Mutating an antibody Fv against nitrogen regulatory protein P-II

The target is nitrogen regulatory protein P-II from Novosphingobium: MIQTFTRKRIDILVDAPLTDWLVEKARQAGIPHHSLLPVHSGEGRSGTWRDDDGFGSVAKRMFVAVSNEEKVGHLLELLAPRIETHGLVITVYDVEVIRGERF

The starting Fv is: VH: EVQLVESGGGLVKPGGSLRLSCAASGFTFSYRAMHWVRQTPEKRLEWVATIQSDSEYKYFPDSVKGRFTISRDNAKNSLYLQMNSLRAEDTAVYYCARVRLSLSRGILPGTDVWGQGTTVTVSS VL: DIVMTQTPLSLSVTPGQPASISCKSSQRLRSVFTNNALNWYLQKPGQSPQLLIYYASRRFSGVPDRFSGSGSGTDFTLKISRVEAEDVGVYYCMQDVNGRLTFGGGTKVEIK

Backbone model:
């Protein structure tokens, strides 16, 4: 019988210059492990952007982490004052993980 | 069990100072934002201060801004309110309160646990 | 600066009968977390406030199902389907839209 564990996944779309700040907040929340995914291009309420755009658009990154409810909640508490000003797009959802003790 | 215990209240003259303390137990204090909320003799509830878990952001209403400061010592599981230049209208029962944090029902600012309160009386 | 207006100021209710409390806000209670950043608290005699309802309609852990919240935008209601003696106290609504909390003036509920 393969056992799975329910955990939280948090995805944060963030401007590339803000990724170090975001990673530090995640470390403070007890979430030291993450992936940063490049985002080729996208469109939001404020317009379009591209990673290789030489015309002044800001490249985006996707921060991805899997953790527990307490730690993800702590991260959201730390980010809350900046969600609007930094234009963060945050999604949180349940995932089933294999080897849940690692998270 | 989760507990918050306030102390440091008392009688003080206008213009005086008091320092309130709140001892926390039964949860990971260093992960939680905290409020001070007061209840006036007229039974109105008034928010007084908020501090983030890492003390980076501190918030105050205009009525106490510049007179009150908030701090915490995460190693001691303690929250503090320094009240200076006290006025008669600062007379109240002061509560410390924990900001709610639960993803199983959503994350919402607000308070899910309150202490018992400590009474501050500002009078001549 | 969001003003919260509660009505009535007091209720006297026969045991087992319903009660309804209104809370109106001066603007929509929309936050980054919810479109309904409205909470209800009960302060029983001699006690500190305790959370009953969050997100306008969600019961906090351990709260009996006779308590229900409803509403959206600027108009919110707390209902007690059958008032019991332990429900006596002062009820407060509170908004937490932007980390600057404001409370309604309170509604005293008592048994007649």

All structures and binding effects here are computed estimates, untested by experiment.

The first step pairs H:Tyr31Asp with H:Leu103Gln, and the change decreases predicted affinity. (H: and L: mark the binder's heavy and light chains, target residues have no prefix, and each chain is numbered sequentially.) In the parent, meaning the best design so far, H:Tyr31 rests against Glu70 and His74, while H:Leu103 lies against Lys8, Glu69 and Val72. The variant cannot be placed reliably on the target. Lost packing and a new negative charge near Glu70 are both plausible causes.

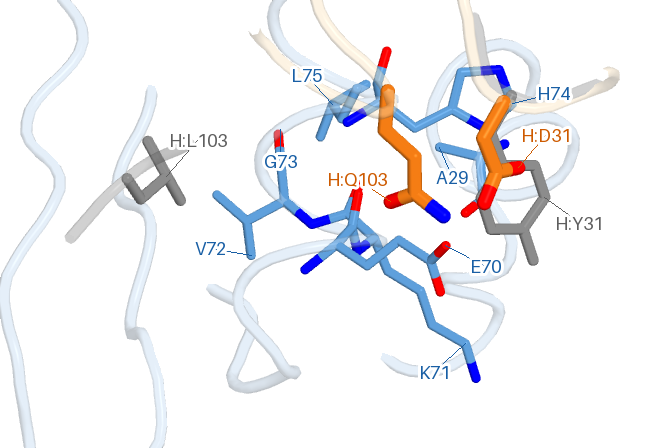
H:Tyr31Asp and H:Leu103Gln near Glu70, Val72 and His74, with old side chains gray, new ones orange and target residues blue. Only one of the repeated predictions is pictured each time, with dashes for its possible hydrogen bonds; the discussion ignores those that don't recur across predictions.

Taken alone, H:Arg32Ser is predicted to bind more tightly, and it becomes the parent. Neither side chain at this CDR-H1 position keeps a steady hold on the target. Elsewhere, H:Leu103 gains contact with Leu76, so the benefit may be indirect.

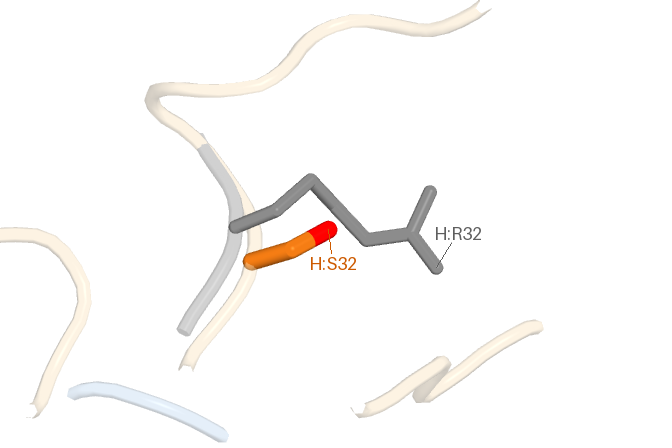
H:Arg32Ser, with no target residue close enough to draw.

The expected effect of H:Tyr57Phe with H:Leu108Tyr is stronger binding, and both are carried forward. In CDR-H2, phenylalanine keeps the ring against the target loop at Pro81 and Arg82 but gives up tyrosine's hydrogen bond to Arg82. Position H:108, in CDR-H3, has no lasting contact before or after, while L:Val32 picks up contact with Glu84. These contacts do not reveal which mutation helps.

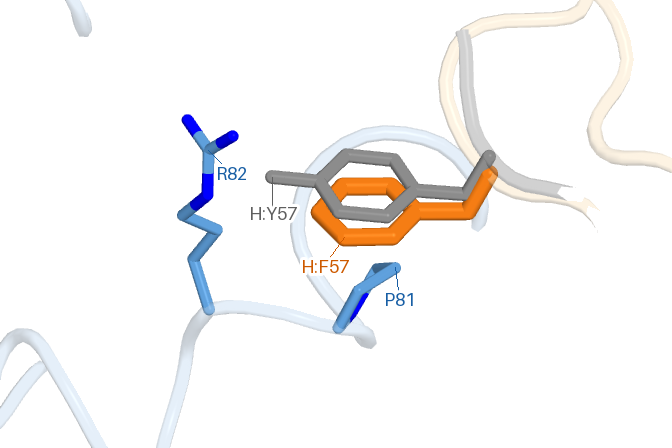
H:Tyr57Phe beside Pro81 and Arg82.

The variant with H:Ser53Asn and H:Tyr59Ala shows greatly reduced binding in the model. The parent's H:Ser53 hydrogen bonds to His74 and Glu77, also engaging Glu77 through its backbone, whereas H:Tyr59 only grazes Pro81. No dependable arrangement emerges for the variant. Asparagine may be too large for serine's bonding geometry, though losing the tyrosine ring could also matter.

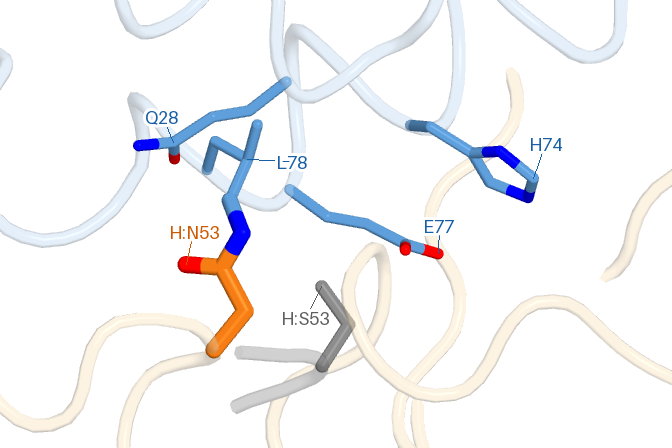
H:Ser53Asn with His74, Glu77 and Leu78.

Combining H:Phe57His with L:Phe33Asn sharply decreases predicted affinity. The parent sets H:Phe57 against Pro81 and Arg82, and L:Phe33, in CDR-L1, against Ala80. The variant's position is uncertain, but both replacements are more polar and probably cover these surfaces less well.

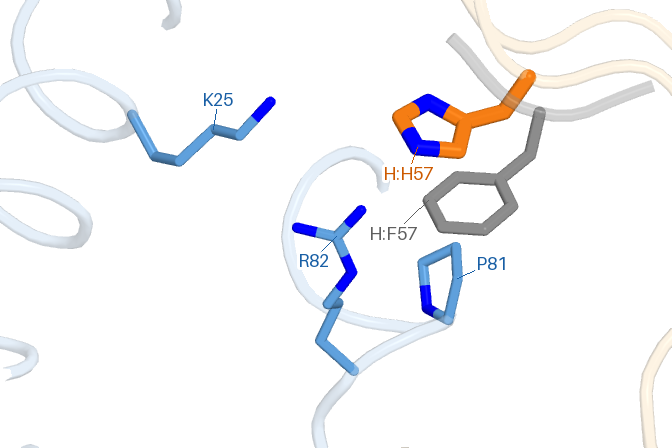
H:Phe57His near Lys25, Pro81 and Arg82.

On its own, H:Leu103Ile is expected to bind about as tightly as the parent, so leucine stays. Isoleucine preserves this CDR-H3 residue's packing and backbone hydrogen bonds with Lys8 and Glu69, losing only the contact with Val72. Backbone bonds need no particular side chain, which may explain why a similar hydrophobic residue is tolerated.

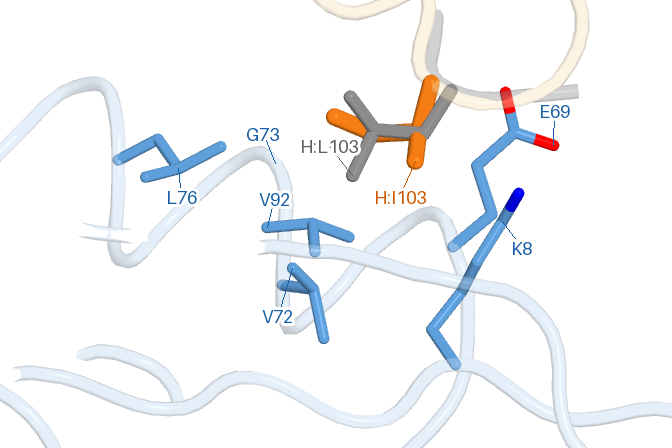
H:Leu103Ile among Lys8, Glu69 and Val72.

The predicted effect of H:Ser30Arg with H:Phe57Tyr is weaker binding. Position H:30 only brushes His74 with either side chain. Tyrosine at H:57 keeps the ring contacts and restores the hydrogen bond to Arg82. The contacts do not explain the loss, but an added hydrogen bond evidently does not guarantee a better design.

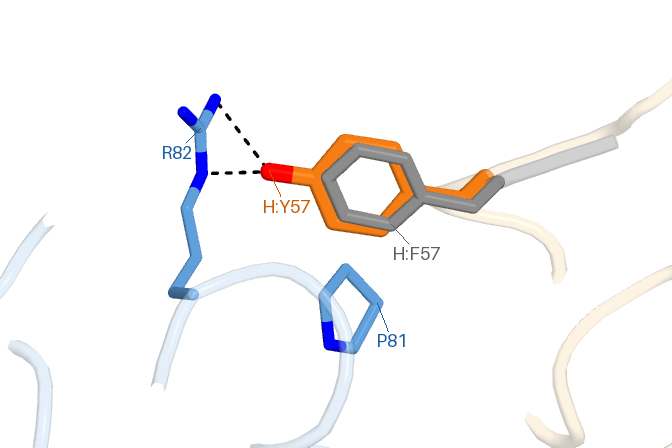
H:Phe57Tyr beside Pro81 and Arg82.

The H:Gln52Arg variant shows far weaker modeled binding. This CDR-H2 glutamine hydrogen bonds to the backbone of Glu77 and Leu78 and leans on Leu78. With arginine, the model finds no convincing complex. The target's backbone has little freedom to adjust, so a longer, charged side chain probably cannot reproduce the fit.

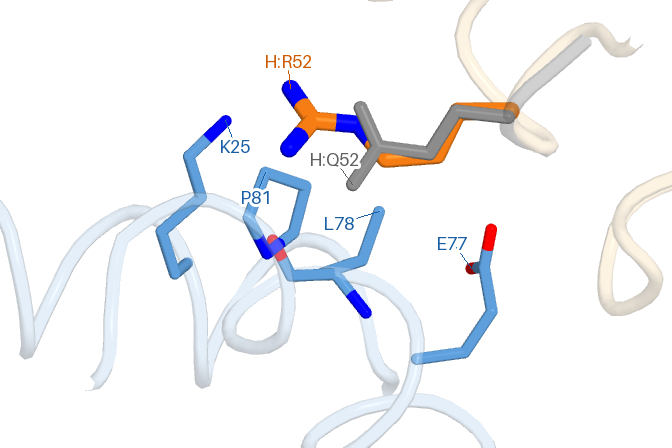
H:Gln52Arg near Lys25, Glu77, Leu78 and Pro81.

Within CDR-H1, H:Ala33Glu decreases predicted affinity. Alanine sits against Glu77, and glutamate keeps that contact while bringing its own negative charge close to the target's. Repulsion is a likely cost, perhaps along with bulk. CDR-H3 also suffers: H:Leu101 loses contact with Gly73 and Leu76, and H:Leu103 loses its backbone bond to Lys8.

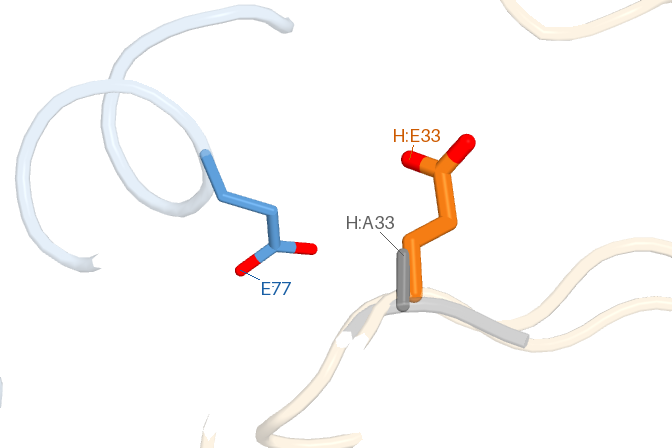
H:Ala33Glu next to Glu77.

By itself, H:Ser53Met is predicted to bind far less tightly than the parent. Methionine has no hydroxyl to take over serine's hydrogen bonds to His74 and Glu77, and the variant has no reliable placement. Together with the earlier asparagine variant, this suggests that the site needs a side chain both small and polar.

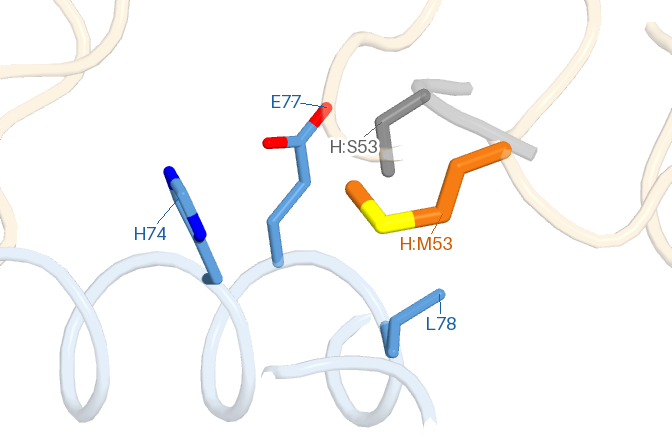
H:Ser53Met with His74, Glu77 and Leu78.

The expected effect of L:Val32Ile with L:Phe33Lys is that binding weakens. Valine nestles against Ile83 and Glu84, whereas isoleucine only skims Glu84. Lysine gives up phenylalanine's contact with Ala80 and finds no steady partner. The backbone bond from H:Ser104 to Glu69 also disappears. Either mutation could be responsible, since both reduce the light chain's packing.

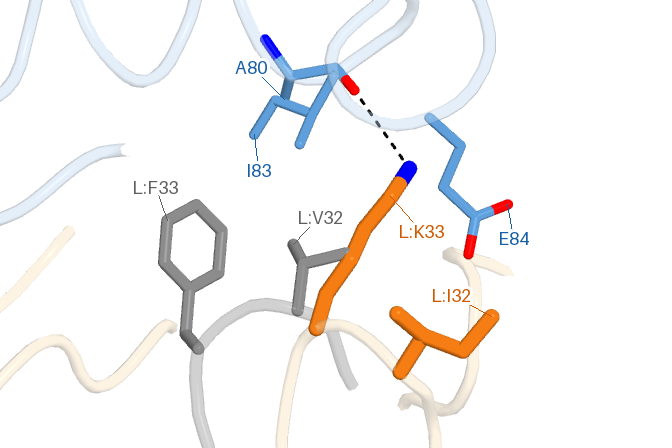
L:Val32Ile and L:Phe33Lys near Ala80, Ile83 and Glu84.

The L:Phe33Ser variant shows reduced binding in the model. Serine does not maintain the ring's contact with Ala80. Across the interface, H:Leu101 comes away from Leu76 and H:Ser104 loses its bond to Glu69. This step isolates L:33 and suggests that a large nonpolar side chain there helps seat the whole Fv.

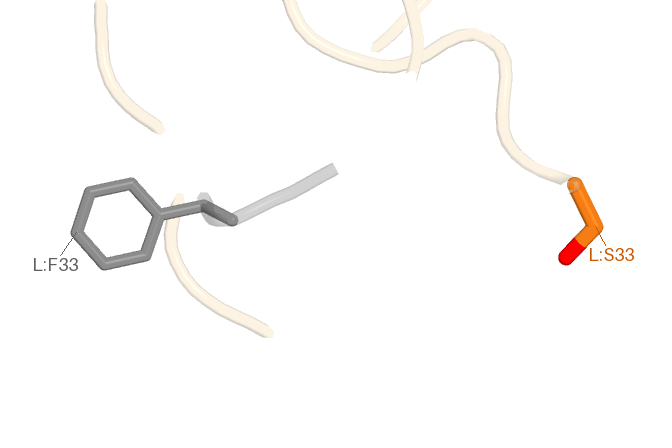
L:Phe33Ser, with no target residue close enough to draw.

Introducing H:Gln52Lys and H:Glu56Tyr greatly decreases predicted affinity. The pair removes both the glutamine that bonds to the backbone of Glu77 and Leu78 and the glutamate that forms salt bridges with Lys25 and Arg82. The new contacts cannot be modeled with confidence. Besides losing those partners, CDR-H2 becomes more positive near basic target residues, which is probably unfavorable.

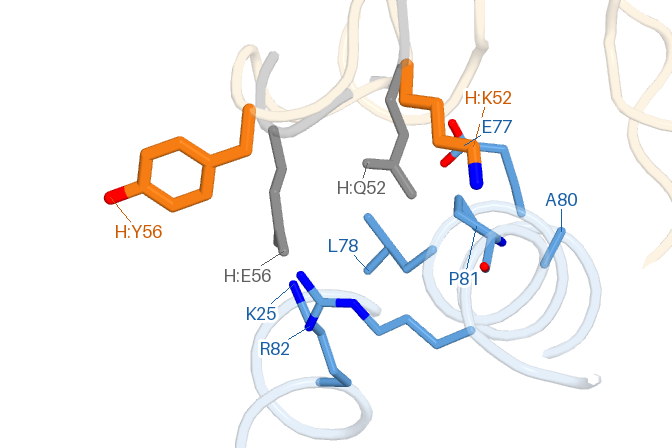
H:Gln52Lys and H:Glu56Tyr near Lys25, Glu77, Leu78 and Arg82.

Taken together, H:Ala33Ser and H:Asp54Ser are predicted to tighten binding, giving a new parent. Serine at H:33 hydrogen bonds to Glu77, which alanine merely touched. Serine at H:54 gives up aspartate's salt bridge with Lys25 and most of its contact with Leu78. A small hydroxyl donor suits a carboxylate, making the new bond an appealing explanation, but neither mutation is tested alone.

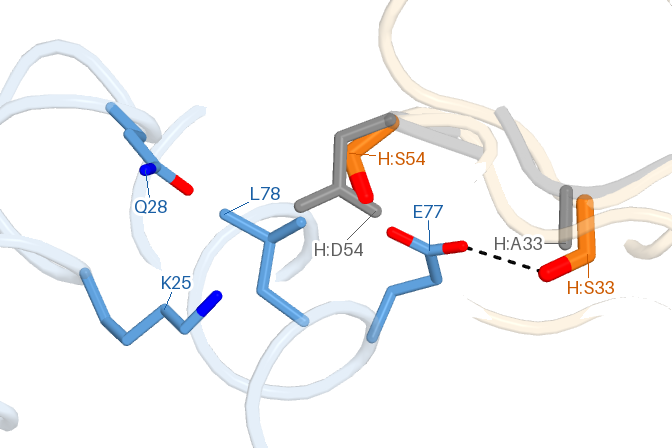
H:Ala33Ser and H:Asp54Ser with Lys25, Glu77 and Leu78.

The computed effect of H:Ser33Gln is weaker binding. Glutamine still touches Glu77, but the hydrogen bond is gone. Its amide could donate one in principle, so the likely problem is that the longer side chain puts the donor out of position.

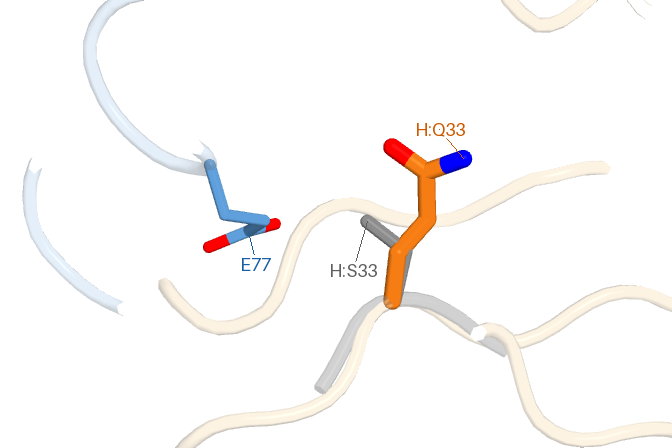
H:Ser33Gln next to Glu77.

The variant with H:Ser33His and H:Phe57Tyr shows greatly reduced predicted binding. It replaces the serine bonded to Glu77 with a ring and adds a hydroxyl beside Pro81 and Arg82, and no trustworthy complex results. Earlier designs could be placed on the target with H:Tyr57, so crowding at H:33 is the stronger suspect, though it is not isolated.

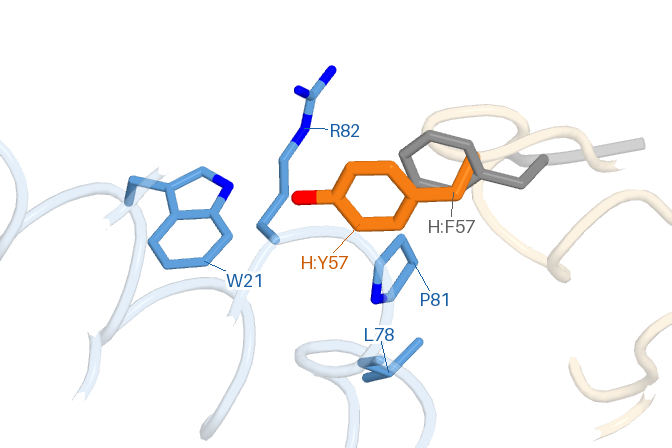
H:Phe57Tyr with Trp21, Leu78, Pro81 and Arg82.

Pairing H:Ser33Tyr with H:Phe57Tyr also sharply decreases predicted affinity. The variant's contacts are again uncertain. Tyrosine has a hydroxyl, as serine does, but carries it on a bulky ring that probably cannot fit against Glu77. The mutation at H:57 may add to the cost.

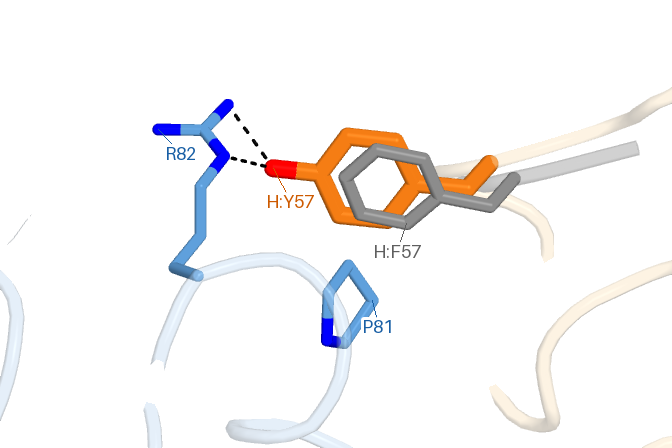
H:Phe57Tyr beside Pro81 and Arg82.

Taken alone, H:Leu101Tyr is expected to bind more tightly than the parent, and it is kept. In this parent, the CDR-H3 leucine rests only on Glu77, while tyrosine spreads across Gly73, Leu76 and Glu77. Glycine leaves an open patch on the helix that plausibly suits a flat ring. The gain comes even though H:Ser104 loses its bond to Glu69 and L:Phe33 loses contact with Ala80.

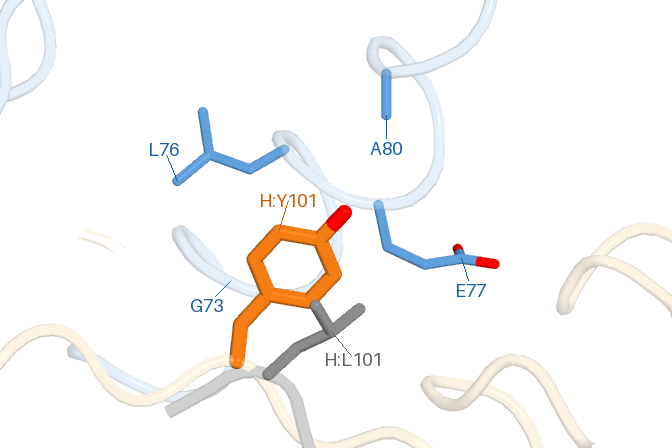
H:Leu101Tyr with Gly73, Leu76, Glu77 and Ala80.

That variant is the best design overall, with far stronger predicted binding than the start and a confidently modeled interface. It carries H:Arg32Ser, H:Ala33Ser, H:Asp54Ser, H:Tyr57Phe, H:Leu101Tyr and H:Leu108Tyr, with the light chain unchanged.

Its sequence is: VH: EVQLVESGGGLVKPGGSLRLSCAASGFTFSYSSMHWVRQTPEKRLEWVATIQSSSEFKYFPDSVKGRFTISRDNAKNSLYLQMNSLRAEDTAVYYCARVRYSLSRGIYPGTDVWGQGTTVTVSS VL: DIVMTQTPLSLSVTPGQPASISCKSSQRLRSVFTNNALNWYLQKPGQSPQLLIYYASRRFSGVPDRFSGSGSGTDFTLKISRVEAEDVGVYYCMQDVNGRLTFGGGTKVEIK

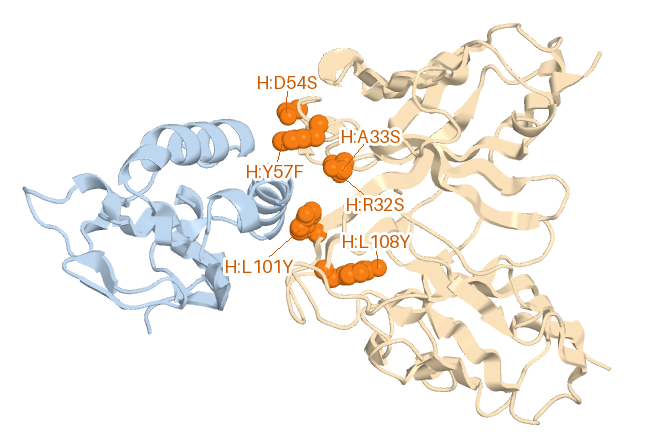
The whole final complex, with the target pale blue, the binder pale orange and side chains that differ from the start as orange spheres.

The predictions favor a binder that fits closely around the target helix bearing Glu77. They favor small hydrogen-bonding serines at H:33 and H:53, and a glutamine at H:52 that reaches the target's backbone. Around this polar center, they prefer tyrosine at H:101 over Gly73 and Leu76, and accept leucine or isoleucine at H:103 against Lys8 and Glu69. The best design also has H:Phe57 on Pro81 and Arg82, H:Glu56 paired with Lys25, H:Thr28 and H:Tyr31 at Glu70, H:Ile107 on Leu76 and Val92, and L:Val32 on Ile83 and Glu84, although no step isolates their contributions. Serine is favored over arginine at H:32, despite making no steady contact.

The predictions disfavor acidic or bulky residues at H:33, larger ones at H:53 and positive charges at H:52. Every variant with a polar replacement for L:Phe33 also fares worse, although that ring's contact is absent from the final model. Near Glu77, the preference is for short polar side chains where space appears tight and a broad ring where the helix lies open.